Researcher: The target is the putative cytosolic iron-sulfur protein assembly protein CIAO1-like protein from Smittium culicis, possibly just one domain of it.

Target sequence: MCKLTEIQVLTGHEGQVWKVRWNPAGDRLLSCSGDKSIRLWAPLNPSILKQIHSPPSRKDSGWTCLFNLDNAHKRAVRHVCFEPTSGQVFASASFDGTCAIWDQNYSKGS

Starting minibinder: MRLRFKMNLKEMKKMIKKNKDDLKKYFGDEAEEVLKMVDEDEEEEENLDEFYEKVLTFLIILTILQ

Co-folded model of the target and the binder:
Amino acid sequence: MCKLTEIQVLTGHEGQVWKVRWNPAGDRLLSCSGDKSIRLWAPLNPSILKQIHSPPSRKDSGWTCLFNLDNAHKRAVRHVCFEPTSGQVFASASFDGTCAIWDQNYSKGS
Amino acid sequence: MRLRFKMNLKEMKKMIKKNKDDLKKYFGDEAEEVLKMVDEDEEEEENLDEFYEKVLTFLIILTILQ
């Protein structure tokens, strides 16, 4: 049985966090909350994902919030999930009776 | 970050039923399970997470396939 050790508390949500989801690559985390928001999290230093030996660093480990969609829905966001292949797209569902599809990449053609 | 679609639950179920052949082609037997969930709304609170996980995933794929 493996041991779980707390490495960081991701702060910012002001209500119950209903769901958290990893993207397929494991380098992004998606969260949804009763505060009607959706947050996307990423490592401060992406190189930690490669476990390449690097110079000692003082405080560059951990995760930070890349996006806060604080007006995504009119009520609590109940569920989120990533596209199962690339994670370029994610979906959300809310107690406001709707679901939404969001694109992380911008395209000039749309 | 850009919103591609927003729809209510009724519209979502209709979109999934309308594209059942594409979903079966893409997902195979797993599509049949989700189609049953959409057709019969026997929702227990314990099943809501599974329902949303599968249905939202199918909706994403339909959006990508266009």
């Amino acid at each position: 049985m493996c041991k779980l050790t707390e490495i960081q508390v991701l702060t910012g949500h002001e209500g119950q966090v209903w769901k958290v989801r990893w993207n397929p690559a494991g380098d992004r985390l998606l969260s949804c909350s009763g505060d009607k928001s959706i947050r996307l999290w990423a490592p401060l230093n992406p190189s930690i994902l490669k476990q390449i030996h690097s110079p000692p660093s003082r405080k560059d480990s951990g995760w930070t919030c890349l996006f806060n969609l604080d007006n995504a829905h009119k009520r609590a966001v109940r569920h989120v999930c990533f596209e199962p292949t690339s994670g370029q797209v994610f979906a959300s569902a809310s107690f406001d009776g709707t679901c939404a599809i969001w694109d992380q990449n911008y395209s000039k053609g749309s | 970050m850009r919103l591609r679609f927003k729809m209510n639950l009724k519209e979502m179920k209709k979109m999934i039923k309308k594209n059942k052949d594409d979903l079966k082609k893409y997902f195979g037997d797993e599509a049949e399970e989700v189609l049953k969930m959409v057709d019969e709304d026997e929702e227990e609170e314990e099943n809501l997470d599974e329902f949303y996980e599968k249905v939202l995933t199918f909706l994403i794929i339909l959006t990508i396939l266009q």

Modeller: All structures here are predicted, and every verdict on binding comes from a computed assessment of their interfaces, not from measurement.

Researcher: What does R4I do to the binder?

Modeller: It ties with the starting design in the prediction and is not kept. Arg4, on the binder's first strand, makes a salt bridge with the target's Asp103. Isoleucine gives that up, keeps the backbone hydrogen bond to target Ile101, and adds contact with Val89 and Trp102. The extra nonpolar contact may offset the lost charge pair.

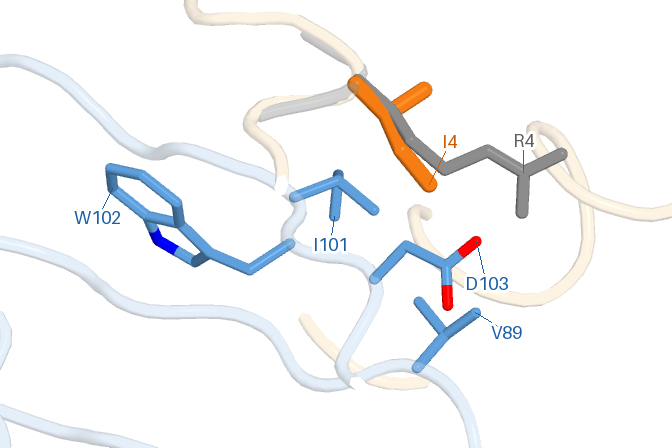
R4I beside target Val89, Ile101, Trp102 and Asp103, with the old side chain gray, the new one orange and target residues blue. These views use one predicted model apiece and draw its polar contacts as dashes; some don't hold up in repeat predictions, and the text doesn't count them.

Researcher: What about M1S/F5K?

Modeller: This mutant comes out ahead in the prediction and becomes the current lead. Met1, at the binder's tip, lies against target Leu40, Phe67, Leu69, Phe90 and Gln104, whereas serine retains only Phe90. On the strand, Lys5 preserves phenylalanine's backbone bond and contact with target Ile101. The binder's Thr63 and Ile64 newly reach target Ile101 and Val89, respectively. Its fourth helix may sit better, but neither change can be credited alone.

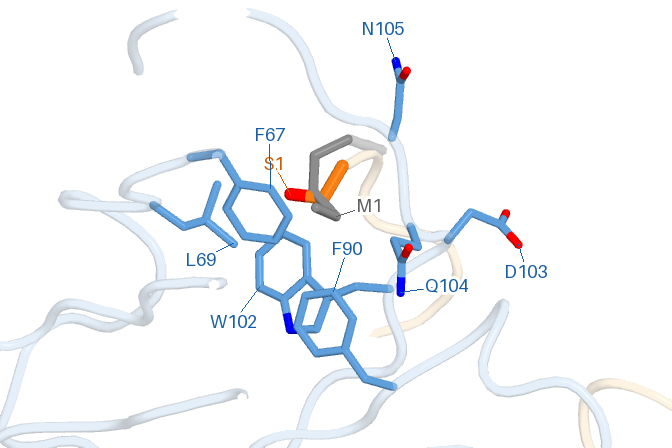
M1S near target Phe67, Leu69, Phe90 and Gln104.

Researcher: On that lead, how does S1T/Y52F fare?

Modeller: It falls behind in the prediction, so it is dropped. Threonine touches more of the target than serine, adding Phe67, Leu69, Trp102 and a backbone bond to Asn105. On the fourth helix, removing Tyr52's hydroxyl leaves contact with target His79 but not Ala93, and binder Glu53 loses its hydrogen bond to His79. Those losses may outweigh the gains at the tip, though the changes are not separated.

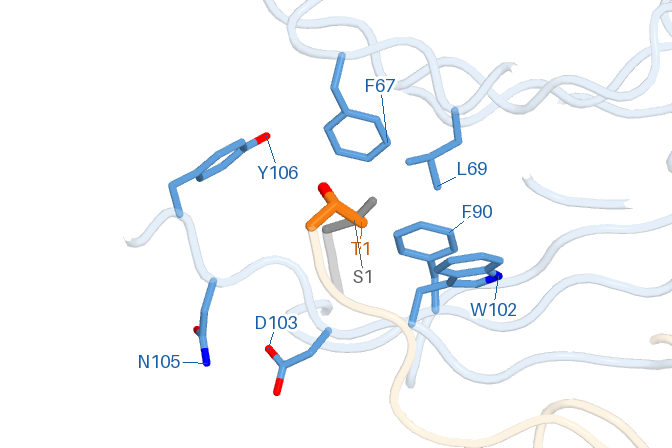
S1T among target Phe67, Leu69, Phe90, Trp102 and Asn105.

Researcher: And R2H/R4I?

Modeller: The predicted stability is essentially unchanged, and the lead stands. His2 makes the same backbone bond to target Asp103 as arginine, while Ile4 again exchanges a salt bridge for nonpolar contact. Strand pairing uses main-chain atoms, which probably explains the tolerance.

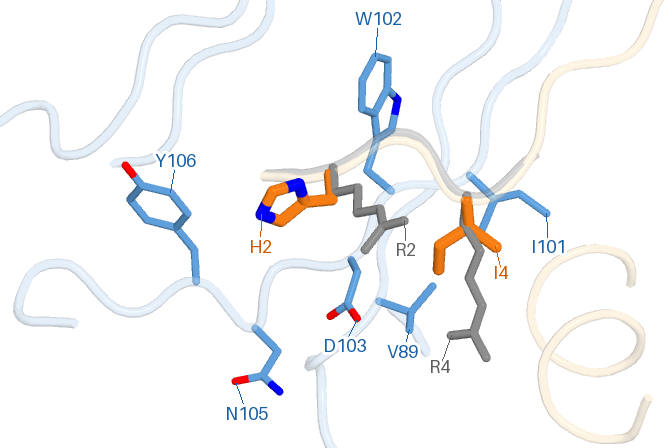
R2H/R4I along target Val89, Ile101, Trp102 and Asp103.

Researcher: What happens between those positions, with L3F?

Modeller: L3F is predicted to destabilize the complex and is discarded. Both leucine and phenylalanine rest against the target's Trp102. Binder Arg2 gains contact with target Tyr106, while Arg4 loses its side-chain contact with Ile101. The bulkier ring may nudge the strand, but the contacts offer no firm explanation.

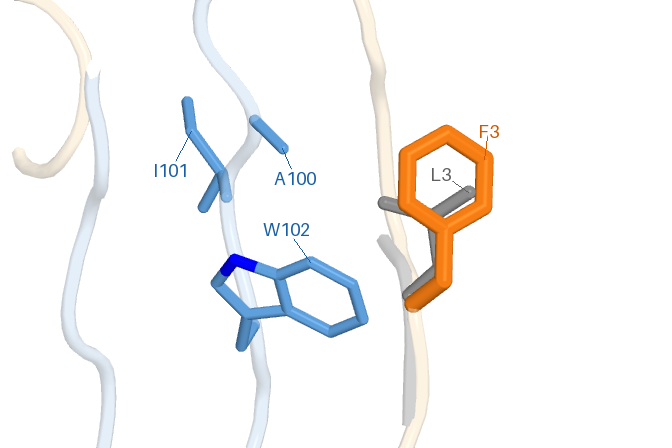
L3F next to target Ala100, Ile101 and Trp102.

Researcher: How does R4I alone compare with the current lead?

Modeller: They finish level in the prediction, so Arg4 stays. As before, isoleucine trades the salt bridge to target Asp103 for contact with Val89 and Trp102, leaving the backbone pairing intact.

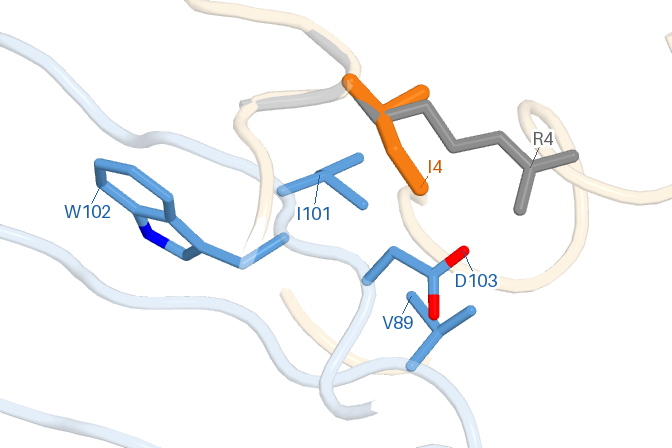
R4I with target Val89, Ile101, Trp102 and Asp103.

Researcher: What does T57D do on the fourth helix?

Modeller: It is predicted to stabilize the complex greatly, and this mutant takes over as the current lead. Threonine touches target Pro84, while aspartate touches Cys81 instead. Elsewhere, binder Glu45 gains a salt bridge with target Arg75, and binder Leu3 and Met12 reach target Ala100 and Thr98, respectively. Salt bridges from binder Asp49 to target Lys19 and from binder Glu53 to target Arg21 disappear, as does binder Leu56's contact with Ser92. Asp57 shows no salt bridge of its own, so I infer that the benefit comes from the helix settling differently.

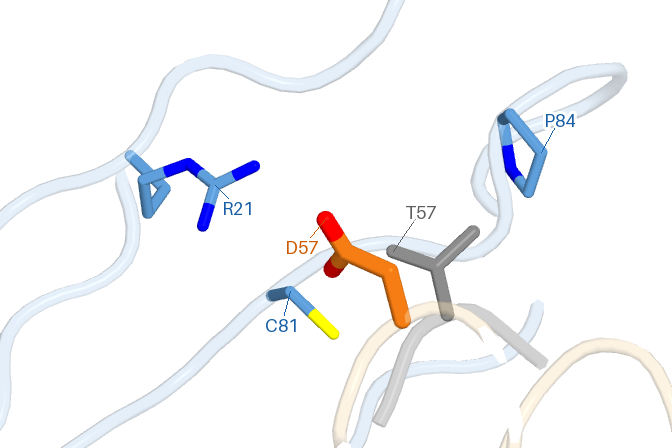
T57D near target Arg21, Cys81 and Pro84.

Researcher: With Asp57 in place, what about R2H/R4I?

Modeller: The pair is neutral in the prediction and is not adopted. Both arginines now form salt bridges with target Asp103, and the mutant loses both. His2 picks up target Tyr106, Ile4 adds Val89 and Trp102, and the backbone bonds persist. These charge pairs appear replaceable.

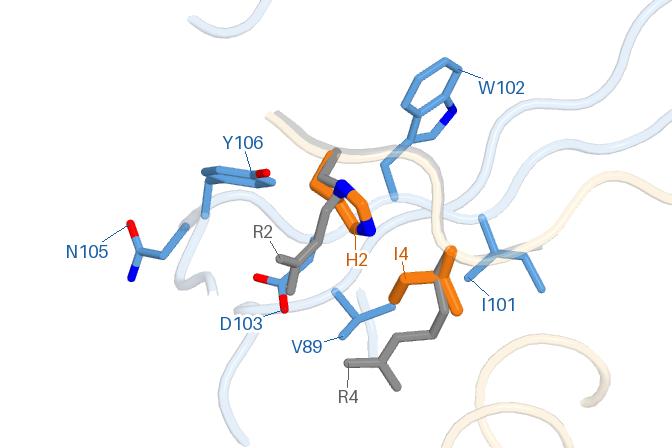
R2H/R4I beside target Val89, Trp102, Asp103 and Tyr106.

Researcher: Further along the strand, what comes of K6L?

Modeller: The prediction hardly moves, and Lys6 remains. Lysine donates a hydrogen bond to the backbone of target Ala72 and lies across Thr98 and Ala100. Leucine cannot make that bond but covers the same two residues, which may be enough, even with binder Met7 losing its side-chain contact with target Cys99.

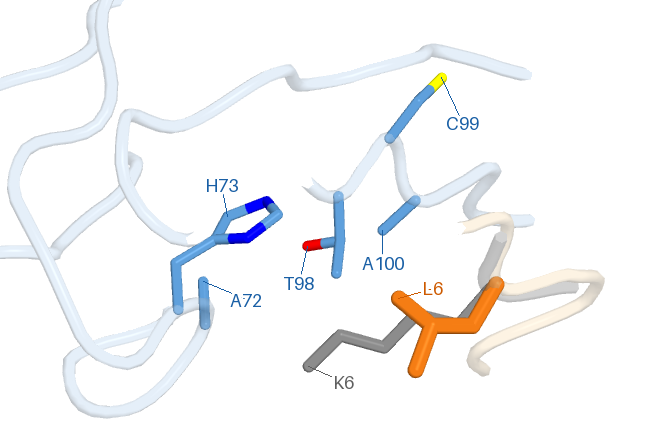
K6L near target Ala72, Thr98 and Ala100.

Researcher: And Y52G/L56I?

Modeller: That mutant comes out far behind in the prediction and is set aside. Tyr52 lies against target His79, Ala93 and Ser94 and hydrogen bonds to the backbone of Ser94 and Thr98; glycine only grazes His79. Ile56 keeps much of leucine's footprint but loses target Val80 and Cys99 while adding Ser92. Binder Glu45 also parts from target Arg75 and Phe95. Removing the ring and putting flexible glycine in a helix seems costly, although isoleucine's different branching could contribute.

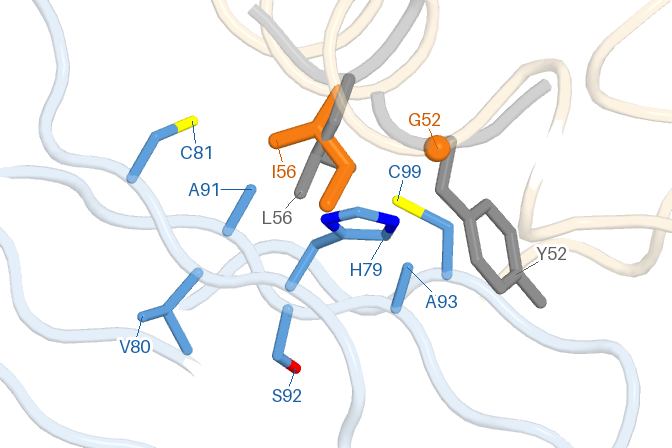
Y52G/L56I facing target His79, Val80, Cys81, Ala91, Ala93 and Cys99.

Researcher: Toward the end of that helix, what does I60V/I64V give?

Modeller: A draw in the prediction, leaving the lead as it is. Val60 loses isoleucine's contacts with target Val89 and Phe90, keeps Glu83, Ala91 and Ile101, and adds Cys81. Val64 touches Glu83 and Val89 just as isoleucine does. Slightly smaller nonpolar side chains seem adequate here.

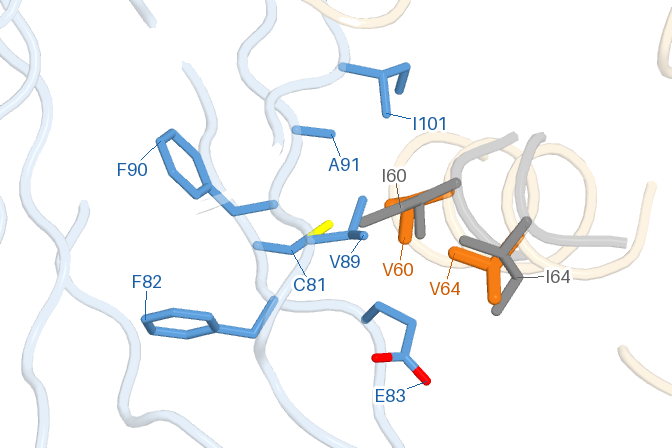
I60V/I64V against target Cys81, Glu83, Val89, Phe90, Ala91 and Ile101.

Researcher: How about K5E/E53Y?

Modeller: A large destabilization is predicted, so neither change is kept. Glu5 retains lysine's backbone bond and contact with target Ile101. Tyr53 still touches target His79, but lacks glutamate's hydrogen bond to it and the salt bridge to Lys19. Binder Glu45 loses target Arg75 and Phe95 too. The missing acid at 53 is the more visible explanation, but the charge reversal at 5 may also matter.

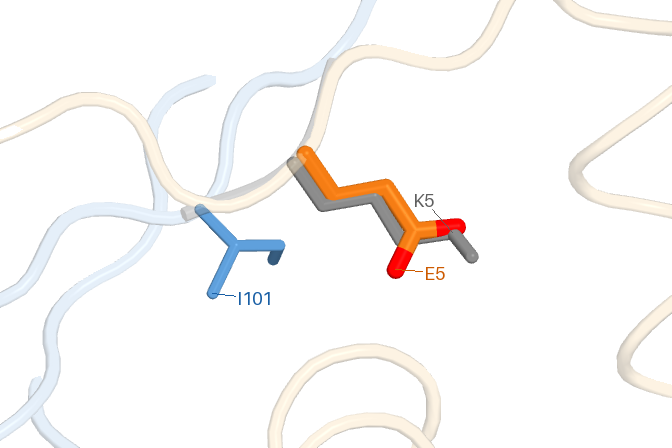
K5E beside target Ile101.

Researcher: What is the result for L56S?

Modeller: The prediction puts it far behind the current lead, which keeps Leu56. Leucine nestles among target His79, Val80, Cys81, Ala91, Ala93 and Cys99, whereas serine only brushes Cys81, Ala91 and Cys99. Binder Glu53 regains its salt bridge to target Arg21, but Glu45 loses Arg75 and Phe95. This single change shows that the position matters, probably because a small polar group leaves a largely nonpolar patch unfilled.

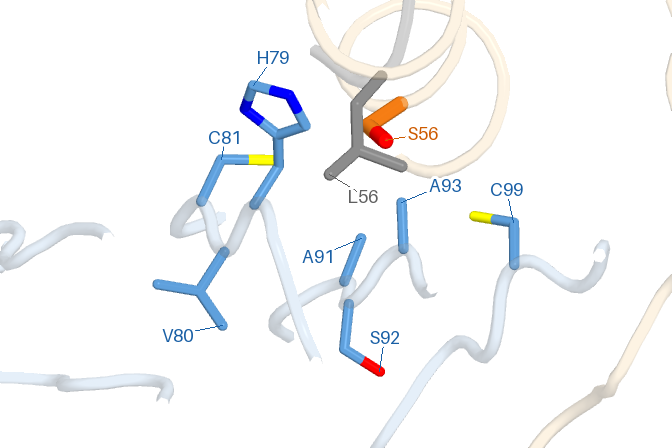
L56S among target His79, Val80, Cys81, Ala91, Ala93 and Cys99.

Researcher: What does R2H do by itself?

Modeller: It leaves the predicted stability about the same and is not carried forward. Histidine gives up the salt bridge to target Asp103, keeps the backbone bond to that residue and touches Tyr106, apparently an even exchange.

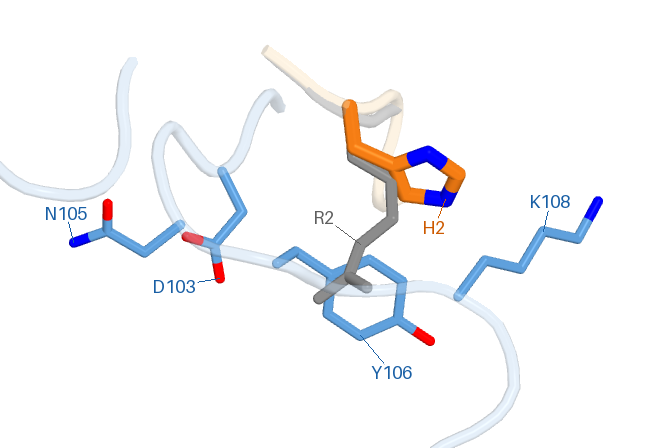
R2H near target Asp103 and Tyr106.

Researcher: And R2Q/L9A?

Modeller: Together they are predicted to destabilize the complex severely, and both are dropped. Gln2 keeps the backbone bond to target Asp103 without the salt bridge. In the binder's first helix, Leu9 makes a backbone bond to target Gly97, which Ala9 scarcely reaches. Binder Glu45 and Leu48 both leave target Phe95, and the Arg75 salt bridge goes. Since histidine is tolerated at 2, I suspect L9A, though it is not isolated. Leucine's side chain may support the fold that positions this backbone.

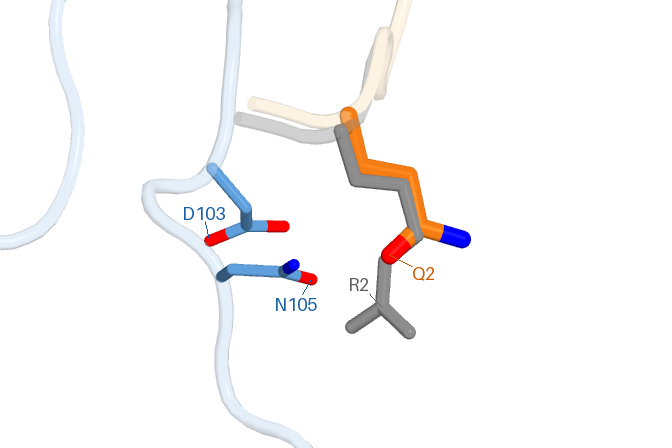
R2Q beside target Asp103 and Asn105.

Researcher: What about R4I alone, on the lead that carries Asp57?

Modeller: It comes out even in the prediction, so arginine is retained. Contact with target Val89 and Trp102 again replaces the Asp103 salt bridge. Binder Lys5 and Ile60 lose their side-chain contacts with target Ile101, at no evident net cost.

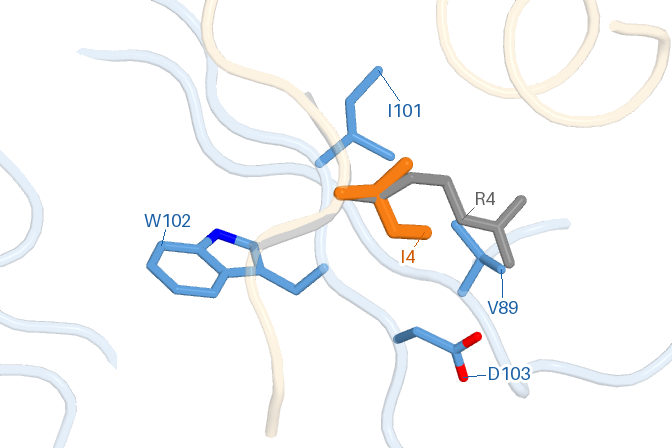
R4I alongside target Val89, Ile101, Trp102 and Asp103.

Researcher: How does L3N/E45L turn out?

Modeller: It trails by a wide margin in the prediction and is not kept. Asn3 still touches target Trp102 but loses leucine's contact with Ala100. Glu45 pairs with target Arg75 and rests on Phe95, while Leu45 makes no lasting contact with the target. Binder Asp49 also loses Phe95, and Glu53 loses its bonds to target Lys19 and His79. Either a loosened helix or a polar residue in the strand's nonpolar spot could be responsible.

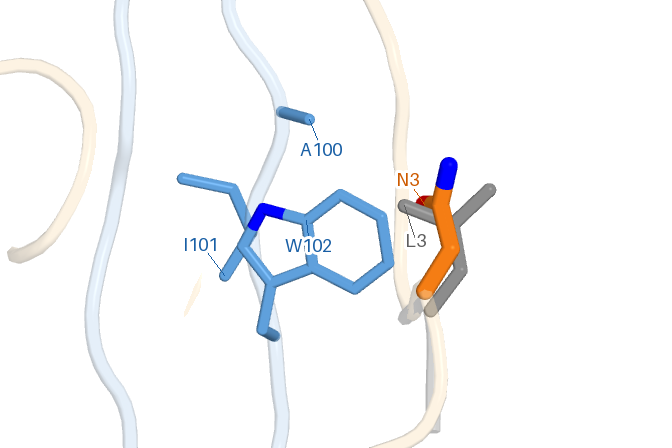
L3N next to target Ala100, Ile101 and Trp102.

Researcher: And I60V by itself?

Modeller: No real difference is predicted, and Ile60 stays. Valine lets go of target Val89 and Phe90 but holds Glu83, Ala91 and Ile101, which apparently suffices.

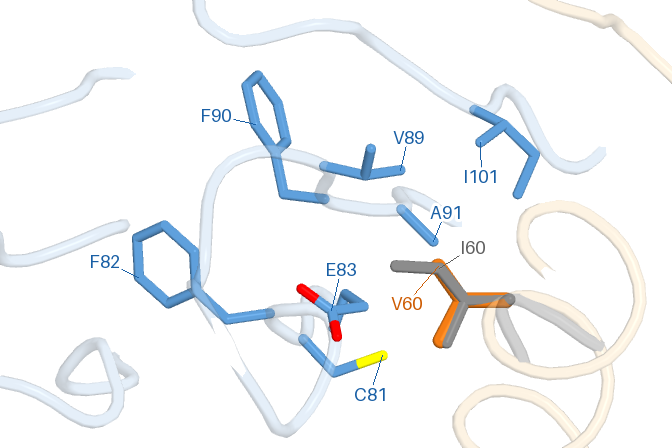
I60V near target Glu83, Val89, Phe90, Ala91 and Ile101.

Researcher: Which design is best overall?

Modeller: The one carrying M1S/F5K/T57D. It comes out far ahead of the start in the prediction, with a confidently modelled interface.

Its sequence is: SRLRKKMNLKEMKKMIKKNKDDLKKYFGDEAEEVLKMVDEDEEEEENLDEFYEKVLDFLIILTILQ

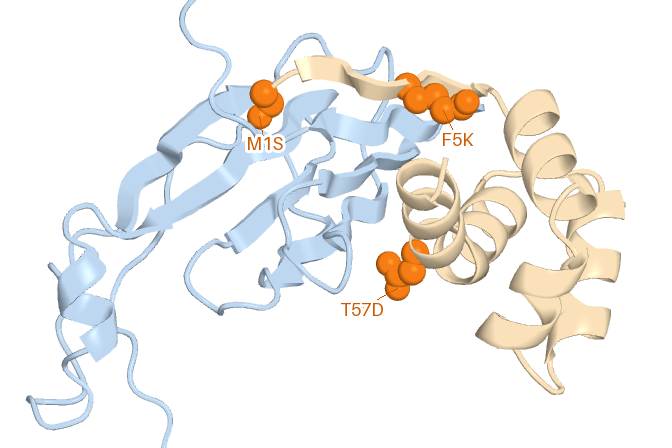
The whole final complex, with the target pale blue, the binder pale orange and side chains that differ from the start as orange spheres.

Researcher: So what does this target want from a binder?

Modeller: The predictions favor a strand paired with the target's backbone from Cys99 to Asp103, extended by binder Leu9's bond to Gly97. Position 2 accepts arginine or histidine, 4 arginine or isoleucine, and 6 lysine or leucine. Position 3 does better with leucine than phenylalanine against target Trp102. Ser1 and Lys5 are favored as a pair.

They also favor a helix laid across the target's strands, with Leu56 filling the patch around Cys81, Ala91 and Cys99, and aspartate rather than threonine at 57. Either isoleucine or valine serves at 60 and 64. Evidence from paired changes supports Tyr52 against target His79, and acids at 45 and 53 facing target Arg75 and Lys19. The Arg75 salt bridge appears with the largest predicted gain and vanishes in every severe setback, though it may reflect good seating rather than cause it.

The predictions argue against serine at 56 and phenylalanine at 3. With less certainty about the individual changes, they also discourage shrinking Leu9, replacing Tyr52, making position 3 polar or removing the acids at 45 and 53.